A nanobody against bacteriophage Gp15

A glycine, with no side chain to cover its backbone, lay beside a second glycine in a loop of the bacteriophage Gp15 protein. That loop and nearby helices bearing glutamates formed the site addressed by a nanobody. All structures and outcomes here were computed, not measured.

Gp15 target: MMIEKPPASVEVGGIFYEVNTDFRTMVEIENLIVDKSVTEEQRAFAKEIMQYNPDFSFEEACANAKYHEALTLFYKGGIPEDLEGAIEKLVWFYGCGKPGINGNQEKPGKKPLYSYRHDFDYINAGFIQDYKLDLLEVESLHWWKFVSLFSALRDDCKIREIMGYRGADTKGMDKEQRKFVKEMQKRYALPEDELTAEEEELKNKLREALLNGGDVSRILK

Starting nanobody: QVQLVESGGGLVQAGGSLRLSCAASGFTFFLRDMYWYRQAPGKEREWVAAIDTSGSRKRYADSVKGRFTISRDNAKNTVYLQMNSLKPEDTAVYYCNVQFSFGFSNLKSYWGQGTQVTVSA

A model of the two together, with the target as the first chain:
């Protein structure tokens, strides 16, 4: 069995591009794509895109703006000219080189089990507990290694307990168990953004594309 | 339309300094990340530095980290590369770059004509 280092570059159209491999970059990209509303800068970019592409809806242009910003974060020396290929490699890298990896949505429910932004203290506490590794102190940590370590956290880590409550299906529990689990689900509920219906739909489309290794056409439609 | 004009190159002794400028026009400058690349004779063009839209995030190739500083002035549509502690290996034509997208159907890279930097031993 060979053990290989996680990649520091990706190949698009026969050309190798250096990428930002640190877990903080991927966390920022995830926040940008799935956790935040459209910024004023993204709106300005979207309006410019619509000037050149009058068939684009505002929602499609905003999706373009978000993915362009993500690509500028991911690629060190600029975005590959093949935008479809560039996005495919970002999604591939996010999924640790495995199609269909979905650590944040282990169940068919639509809510995530954790948020790097909101759960960071619990996640870091687990890393300190299990690995003696303070994520605030590391100079760099490759995204694939971070994901591997996160998935291997022991069951007695608080973040694992919280994820267990968030993902629990209370159907079939007795009355006492259901009451307790529902109370824990409320206590540890992730905050909900105040989004318009259109922004919520955009967020759901972008999340699905990122988490499922999606088709670029799904992002643009 | 999109134009990038580099200046500030020249001949300098090892250990010296140069400041490159790139004047940009024909696009919405404050919405675009800007890049510096260089190309030595007989080698492929290589990335040197990048700066985000506001100037708050700056990135450098390992070979120049600590010696080069990228900056921008959005009021003047200009990006800069301050090069200190220059080495003969820094000898190259330096290019300013921007990528302008017209949606996902069309991405184009725009390059200036370049400015020669020559570092003598």
């Amino acid at each position: 069995m060979m053990i290989e280092k996680p990649p520091a570059s990706v190949e698009v159209g026969g050309i190798f591009y250096e990428v930002n491999t640190d877990f903080r970059t991927m966390v920022e990209i995830e926040n940008l794509i799935v956790d935040k509303s459209v910024t004023e800068e993204q709106r300005a970019f979207a309006k410019e895109i619509m000037q050149y592409n009058p068939d684009f809806s505002f929602e499609e242009a905003c999706a373009n703006a978000k993915y362009h910003e993500a690509l500028t974060l991911f690629y060190k020396g600029g975005i590959p000219e093949d935008l479809e290929g560039a996005i495919e490699k970002l999604v591939w890298f996010y999924g640790c080189g495995k199609p269909g990896i979905n650590g944040n949505q282990e169940k068919p429910g639509k809510k995530p089990l954790y948020s790097y932004r909101h759960d960071f203290d619990y996640i870091n506490a687990g890393f300190i507990q299990d690995y003696k590794l303070d994520l605030l102190e590391v100079e760099s940590l490759h995204w694939w290694k971070f994901v591997s370590l996160f998935s291997a956290l022991r069951d007695d880590c608080k973040i694992r307990e919280i994820m267990g409550y968030r993902g629990a299906d209370t159907k079939g529990m007795d009355k006492e168990q259901r009451k307790f689990v529902k109370e824990m689900q409320k206590r540890y509920a992730l905050p909900e953004d105040e989004l318009t219906a259109e922004e919520e739909e955009l967020k759901n489309k972008l999340r699905e594309a990122l988490l499922n290794g999606g088709d670029v056409s799904r992002i643009l439609k | 339309q999109v134009q990038l004009v580099e200046s500030g190159g020249g001949l300098v002794q090892a250990g010296g300094s140069l400041r490159l400028s790139c004047a940009a026009s024909g696009f919405t400058f404050f919405l675009r990340d800007m890049y510096w690349y260089r190309q030595a004779p007989g080698k492929e063009r290589e990335w040197v530095a990048a700066i985000d839209t506001s100037g708050s995030r700056k990135r450098y190739a390992d070979s120049v980290k600590g010696r080069f500083t990228i900056s921008r002035d959005n009021a003047k549509n200009t990006v800069y590369l301050q090069m200190n502690s220059l080495k003969p290996e820094d000898t190259a034509v330096y290019y300013c770059n921007v990528q302008f997208s017209f949606g996902f159907s069309n991405l184009k890279s725009y390059w200036g004509q370049g400015t020669q930097v020559t570092v003598s031993a």

Numbering runs sequentially along each chain, without an antibody scheme. Each step made one swap in the baseline, the best nanobody so far.

Step 1. The binder bearing p.Tyr35Asn, in CDR1, was predicted to fall far below the baseline. Tyr35 had rested against the target's Gly77 and Gly78, whereas the variant could not be placed with confidence. Glycines leave a flat stretch of backbone exposed, and tyrosine probably fitted it in a way that the short asparagine could not.

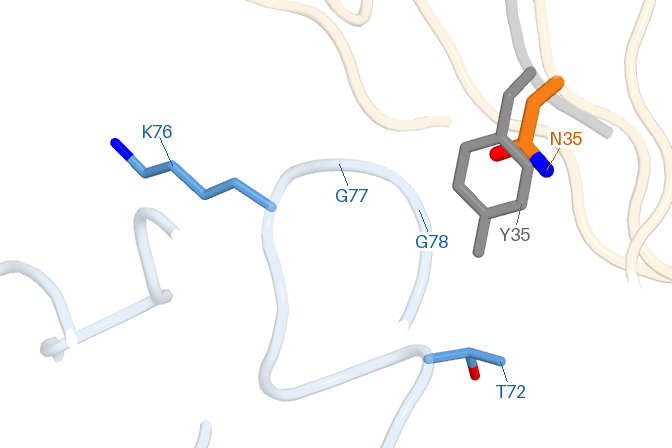
The p.Tyr35Asn swap near target Lys76, Gly77 and Gly78, with the old side chain gray, the new one orange and target residues blue. These views use one predicted model apiece and draw its polar contacts as dashes; the discussion ignores those that don't recur across predictions.

Step 2. In CDR2, p.Thr53Gln weakened predicted affinity. Thr53 had both packed against and hydrogen-bonded to the target's Glu41, but the longer glutamine only grazed it. Binder Arg59 also lost its hydrogen bond to the target's Tyr75 backbone, and binder Phe100 came off target Glu48. The compact threonine seemed better suited to this spot.

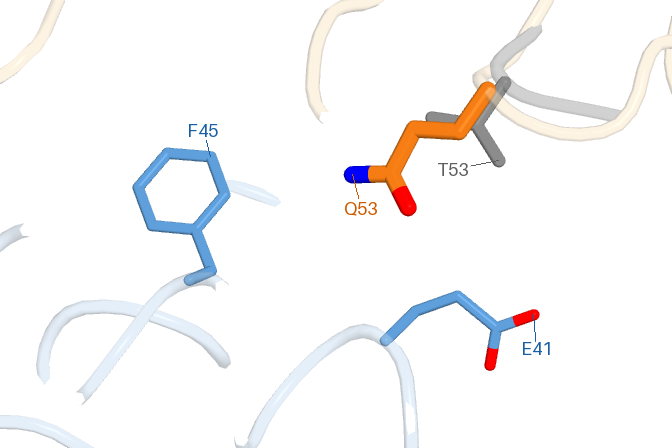
The p.Thr53Gln swap with target Glu41 and Phe45.

Step 3. With p.Thr53Asn applied, binding was expected to weaken. Asparagine kept the hydrogen bond to target Glu41 but not the packing, which suggested that threonine's branched shape mattered along with its hydroxyl. Elsewhere, binder Phe100 left target Glu48, and binder Lys65 came near the similarly charged target Lys76.

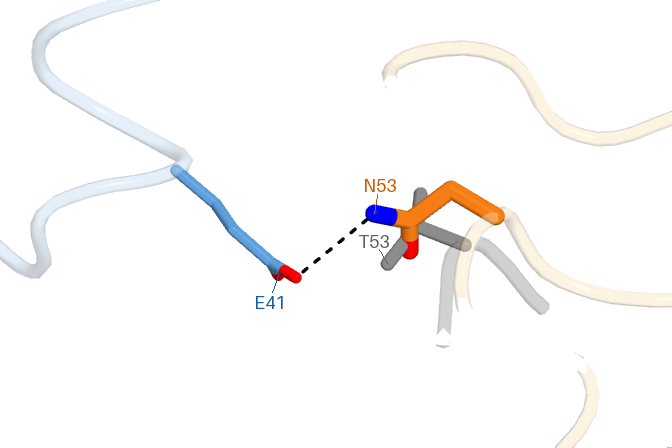
The p.Thr53Asn swap with target Glu41.

Step 4. The binder bearing p.Gly103Asp, in CDR3, performed about like the baseline in the prediction. Glycine and aspartate alike only brushed the target's Asn53, so the added charge found no partner. Binder Phe100 again lost its packing on target Glu48, hinting that this contact alone counted for little. The baseline kept its glycine.

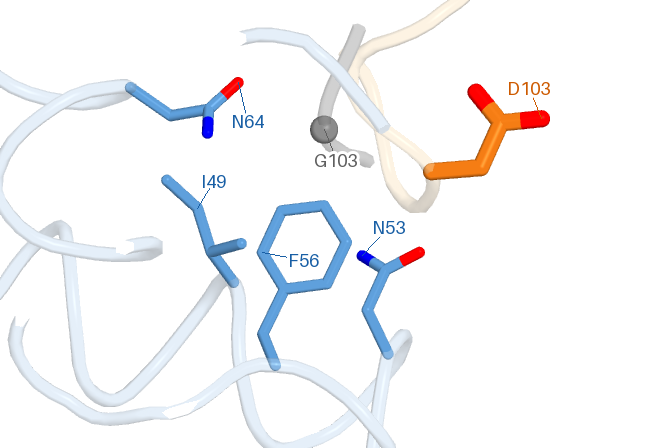
The p.Gly103Asp swap with target Ile49, Asn53, Phe56 and Asn64.

Step 5. The CDR1 swap p.Arg32Glu sharply reduced predicted affinity. Arg32 had lain against the target's Phe45 and formed a salt bridge with its Glu48; with glutamate, no reliable complex emerged. Reversing the charge presumably turned attraction into repulsion, while the shorter side chain offered the aromatic ring less surface.

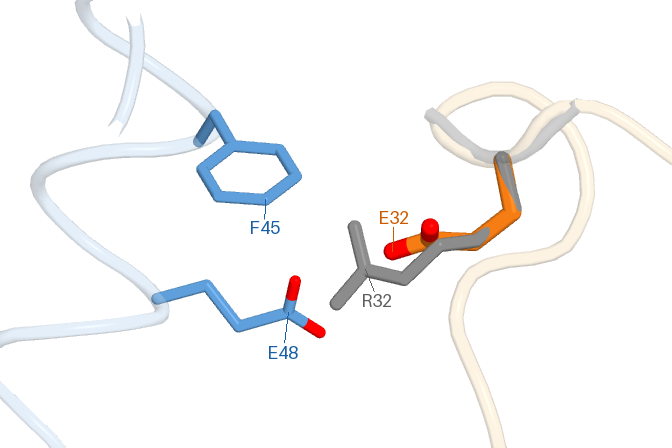
The p.Arg32Glu swap, laid onto the baseline pose, with target Phe45 and Glu48.

Step 6. When p.Thr53Glu was applied, modelled binding weakened. Glutamate made no lasting contact where threonine had held target Glu41, and binder Arg59 lost its bond to the target's Tyr75 backbone. Charge repulsion may have contributed, but the neutral replacements had also done worse. All three had given up threonine's packing against Glu41.

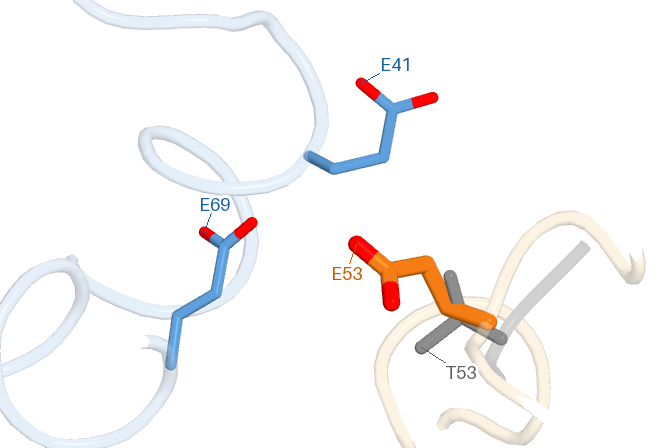
The p.Thr53Glu swap with target Glu41 and Glu69.

Step 7. The binder bearing p.Tyr35Gln was predicted to do far worse than the baseline. Tyrosine's contact with target Gly77 and Gly78 gave way to an uncertain binding mode. Glutamine reaches farther than asparagine, yet a longer amide was apparently no substitute for tyrosine either.

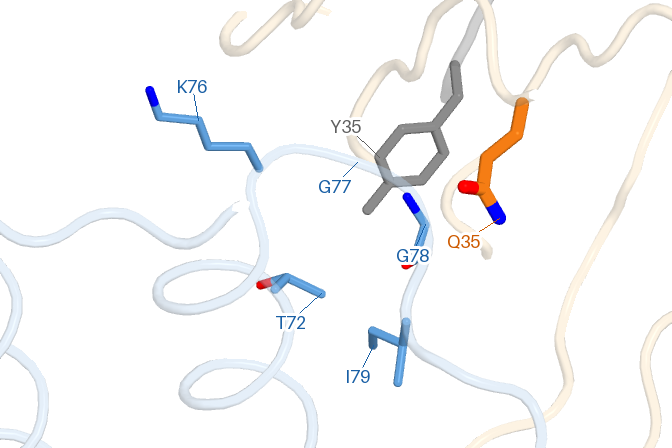
The p.Tyr35Gln swap with target Thr72, Lys76, Gly77, Gly78 and Ile79.

Step 8. In CDR2, p.Arg57Tyr greatly weakened predicted affinity. Arg57 had paired its charge with the target's Glu28 and leaned on its Leu73, but the variant had no dependable placement. Tyrosine can pack against leucine but cannot form a salt bridge, so losing the positive charge was a likely cause.

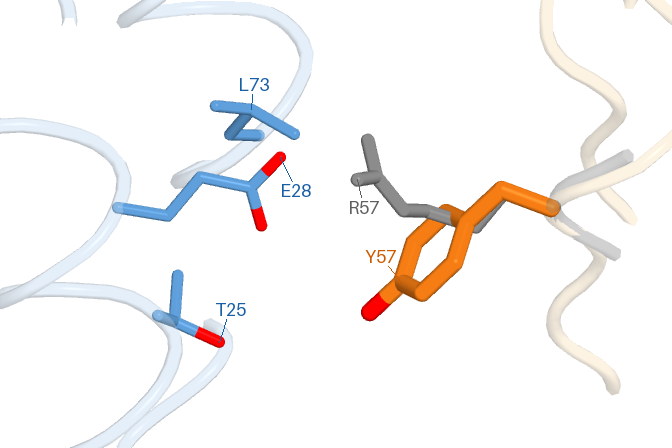
The p.Arg57Tyr swap, laid onto the baseline pose, with target Thr25, Glu28 and Leu73.

Step 9. With p.Tyr35Phe applied, binding was expected to weaken greatly. Phenylalanine retained the ring that had covered target Gly77 and Gly78, yet the complex again could not be modelled confidently. Only the hydroxyl had gone, so the position seemed to need the whole tyrosine. The baseline contacts showed no hydrogen bond from that hydroxyl to the target, leaving its role unexplained.

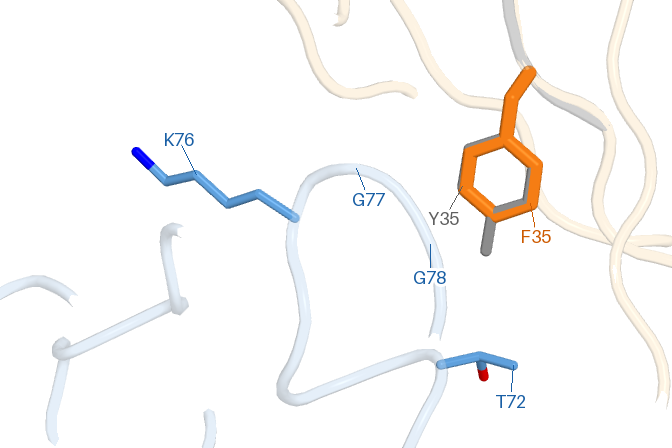
The p.Tyr35Phe swap, laid onto the baseline pose, with target Thr72, Lys76, Gly77 and Gly78.

Step 10. The binder bearing p.Ser105Arg, in CDR3, outperformed the baseline in the prediction and replaced it. Serine had made no stable contact, while arginine just reached Leu220 and Lys221 at the target's C-terminal end. Meanwhile, binder Asp33 loosened from target Thr72. A positive charge might suit this glutamate-rich target, but no new salt bridge appeared, and the contacts did not account for the gain.

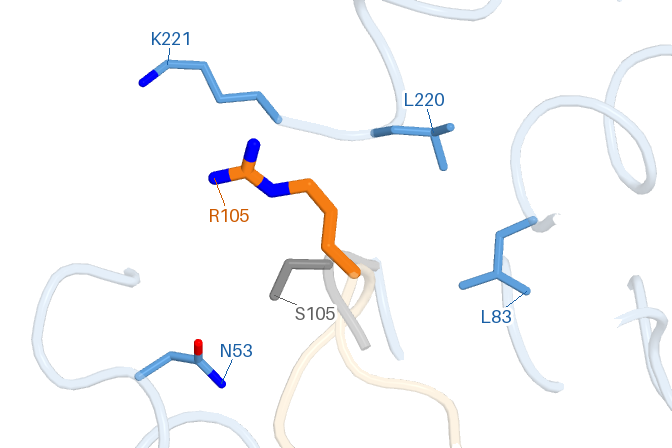
The p.Ser105Arg swap with target Asn53, Leu83, Leu220 and Lys221.

Step 11. The CDR3 swap p.Leu107Ile lowered predicted affinity relative to the new baseline. Both isomers packed against the target's Ile79 and Leu83, and binder Arg57 even regained packing on target Leu73. The contacts thus gave no reason for the loss, though isoleucine's branch nearer the backbone may have fitted less comfortably.

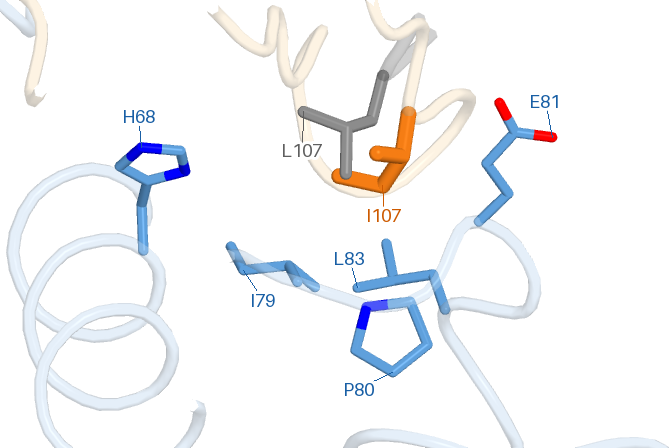
The p.Leu107Ile swap with target His68, Ile79, Pro80, Glu81 and Leu83.

Step 12. When p.Ser109Gly was applied in CDR3, computed binding weakened. Either residue only skimmed the target's Glu81, and binder Arg57 again picked up target Leu73. Neither observation explained the result. Glycine may have made the loop more flexible, and so costlier to hold in its bound shape.

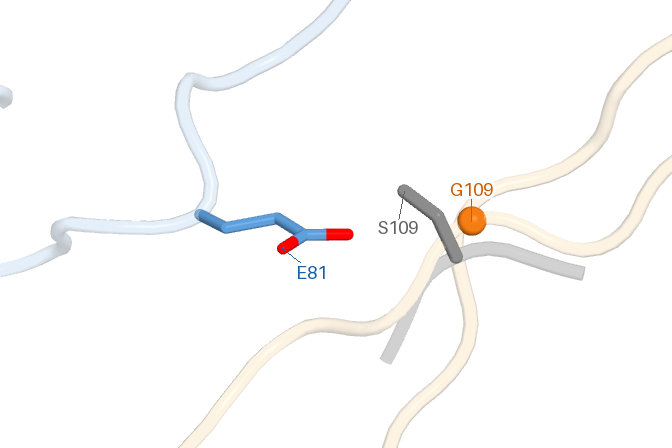
The p.Ser109Gly swap with target Glu81.

Step 13. The binder bearing p.Asp33Tyr, in CDR1, was predicted to surpass the baseline and was carried forward. Aspartate by then made only glancing contact with the target's Thr72, whereas tyrosine packed against it. The broad ring probably covered this part of the helix better, and removing a negative charge may also have helped on an acidic target.

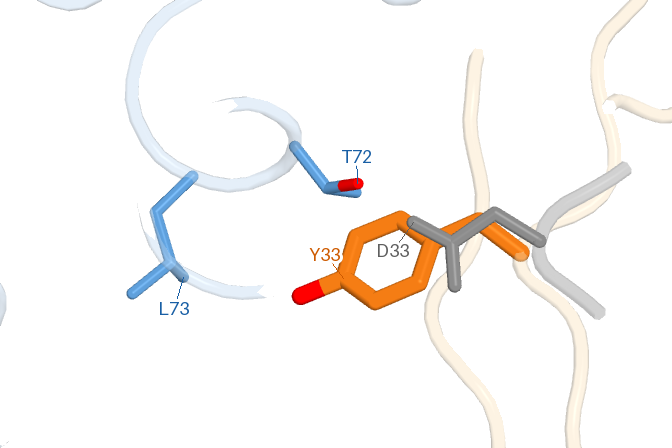
The p.Asp33Tyr swap with target Thr72 and Leu73.

Step 14. In CDR1, p.Phe30Arg left predicted affinity about the same. Phenylalanine had scarcely met target Glu41, and arginine found no consistent partner, suggesting a peripheral position. Binder Thr53 lost its packing on target Glu41, and binder Arg59 its packing on target Asn20, without evident cost. The baseline kept Phe30.

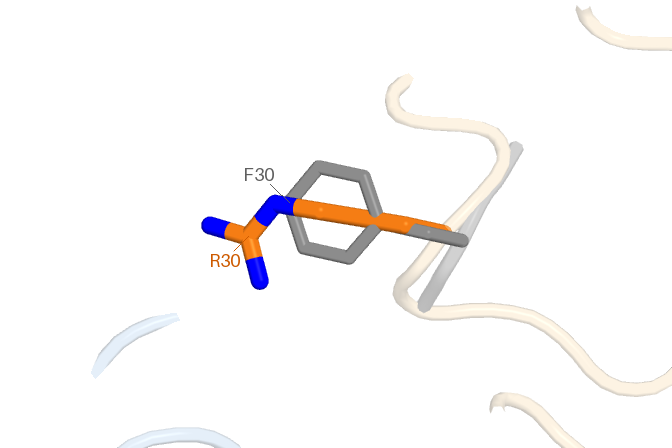
A close-up of p.Phe30Arg, with no target residue near enough to be drawn.

The best design overall combined p.Ser105Arg with p.Asp33Tyr. It was predicted to bind far better than the starting nanobody, with a confidently modelled interface.

Final nanobody: QVQLVESGGGLVQAGGSLRLSCAASGFTFFLRYMYWYRQAPGKEREWVAAIDTSGSRKRYADSVKGRFTISRDNAKNTVYLQMNSLKPEDTAVYYCNVQFSFGFRNLKSYWGQGTQVTVSA

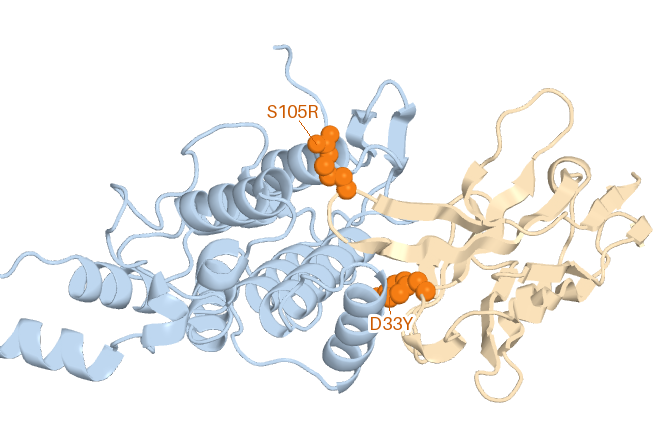
The whole final complex, with the target pale blue, the binder pale orange and side chains that differ from the start as orange spheres.

For this target, the predictions favored tyrosine at binder position 35 over the Gly77 and Gly78 loop, and arginines at 32 and 57 opposite target Glu48 and Glu28. They also favored a compact threonine at 53 against target Glu41, tyrosine at 33 on target Thr72, and leucine at 107 beside target Ile79. Arginine at 105 and serine at 109 were preferred for less clear reasons. Binder Tyr37, Arg59 and Gln99 supplied hydrogen bonds to the target's backbone, though they were never varied.

The predictions argued most strongly against replacing binder Tyr35, even with phenylalanine, and against giving up either salt bridge. They also disfavored amides or glutamate at binder position 53, isoleucine at 107 and glycine at 109, while positions 30 and 103 tolerated the swaps tried.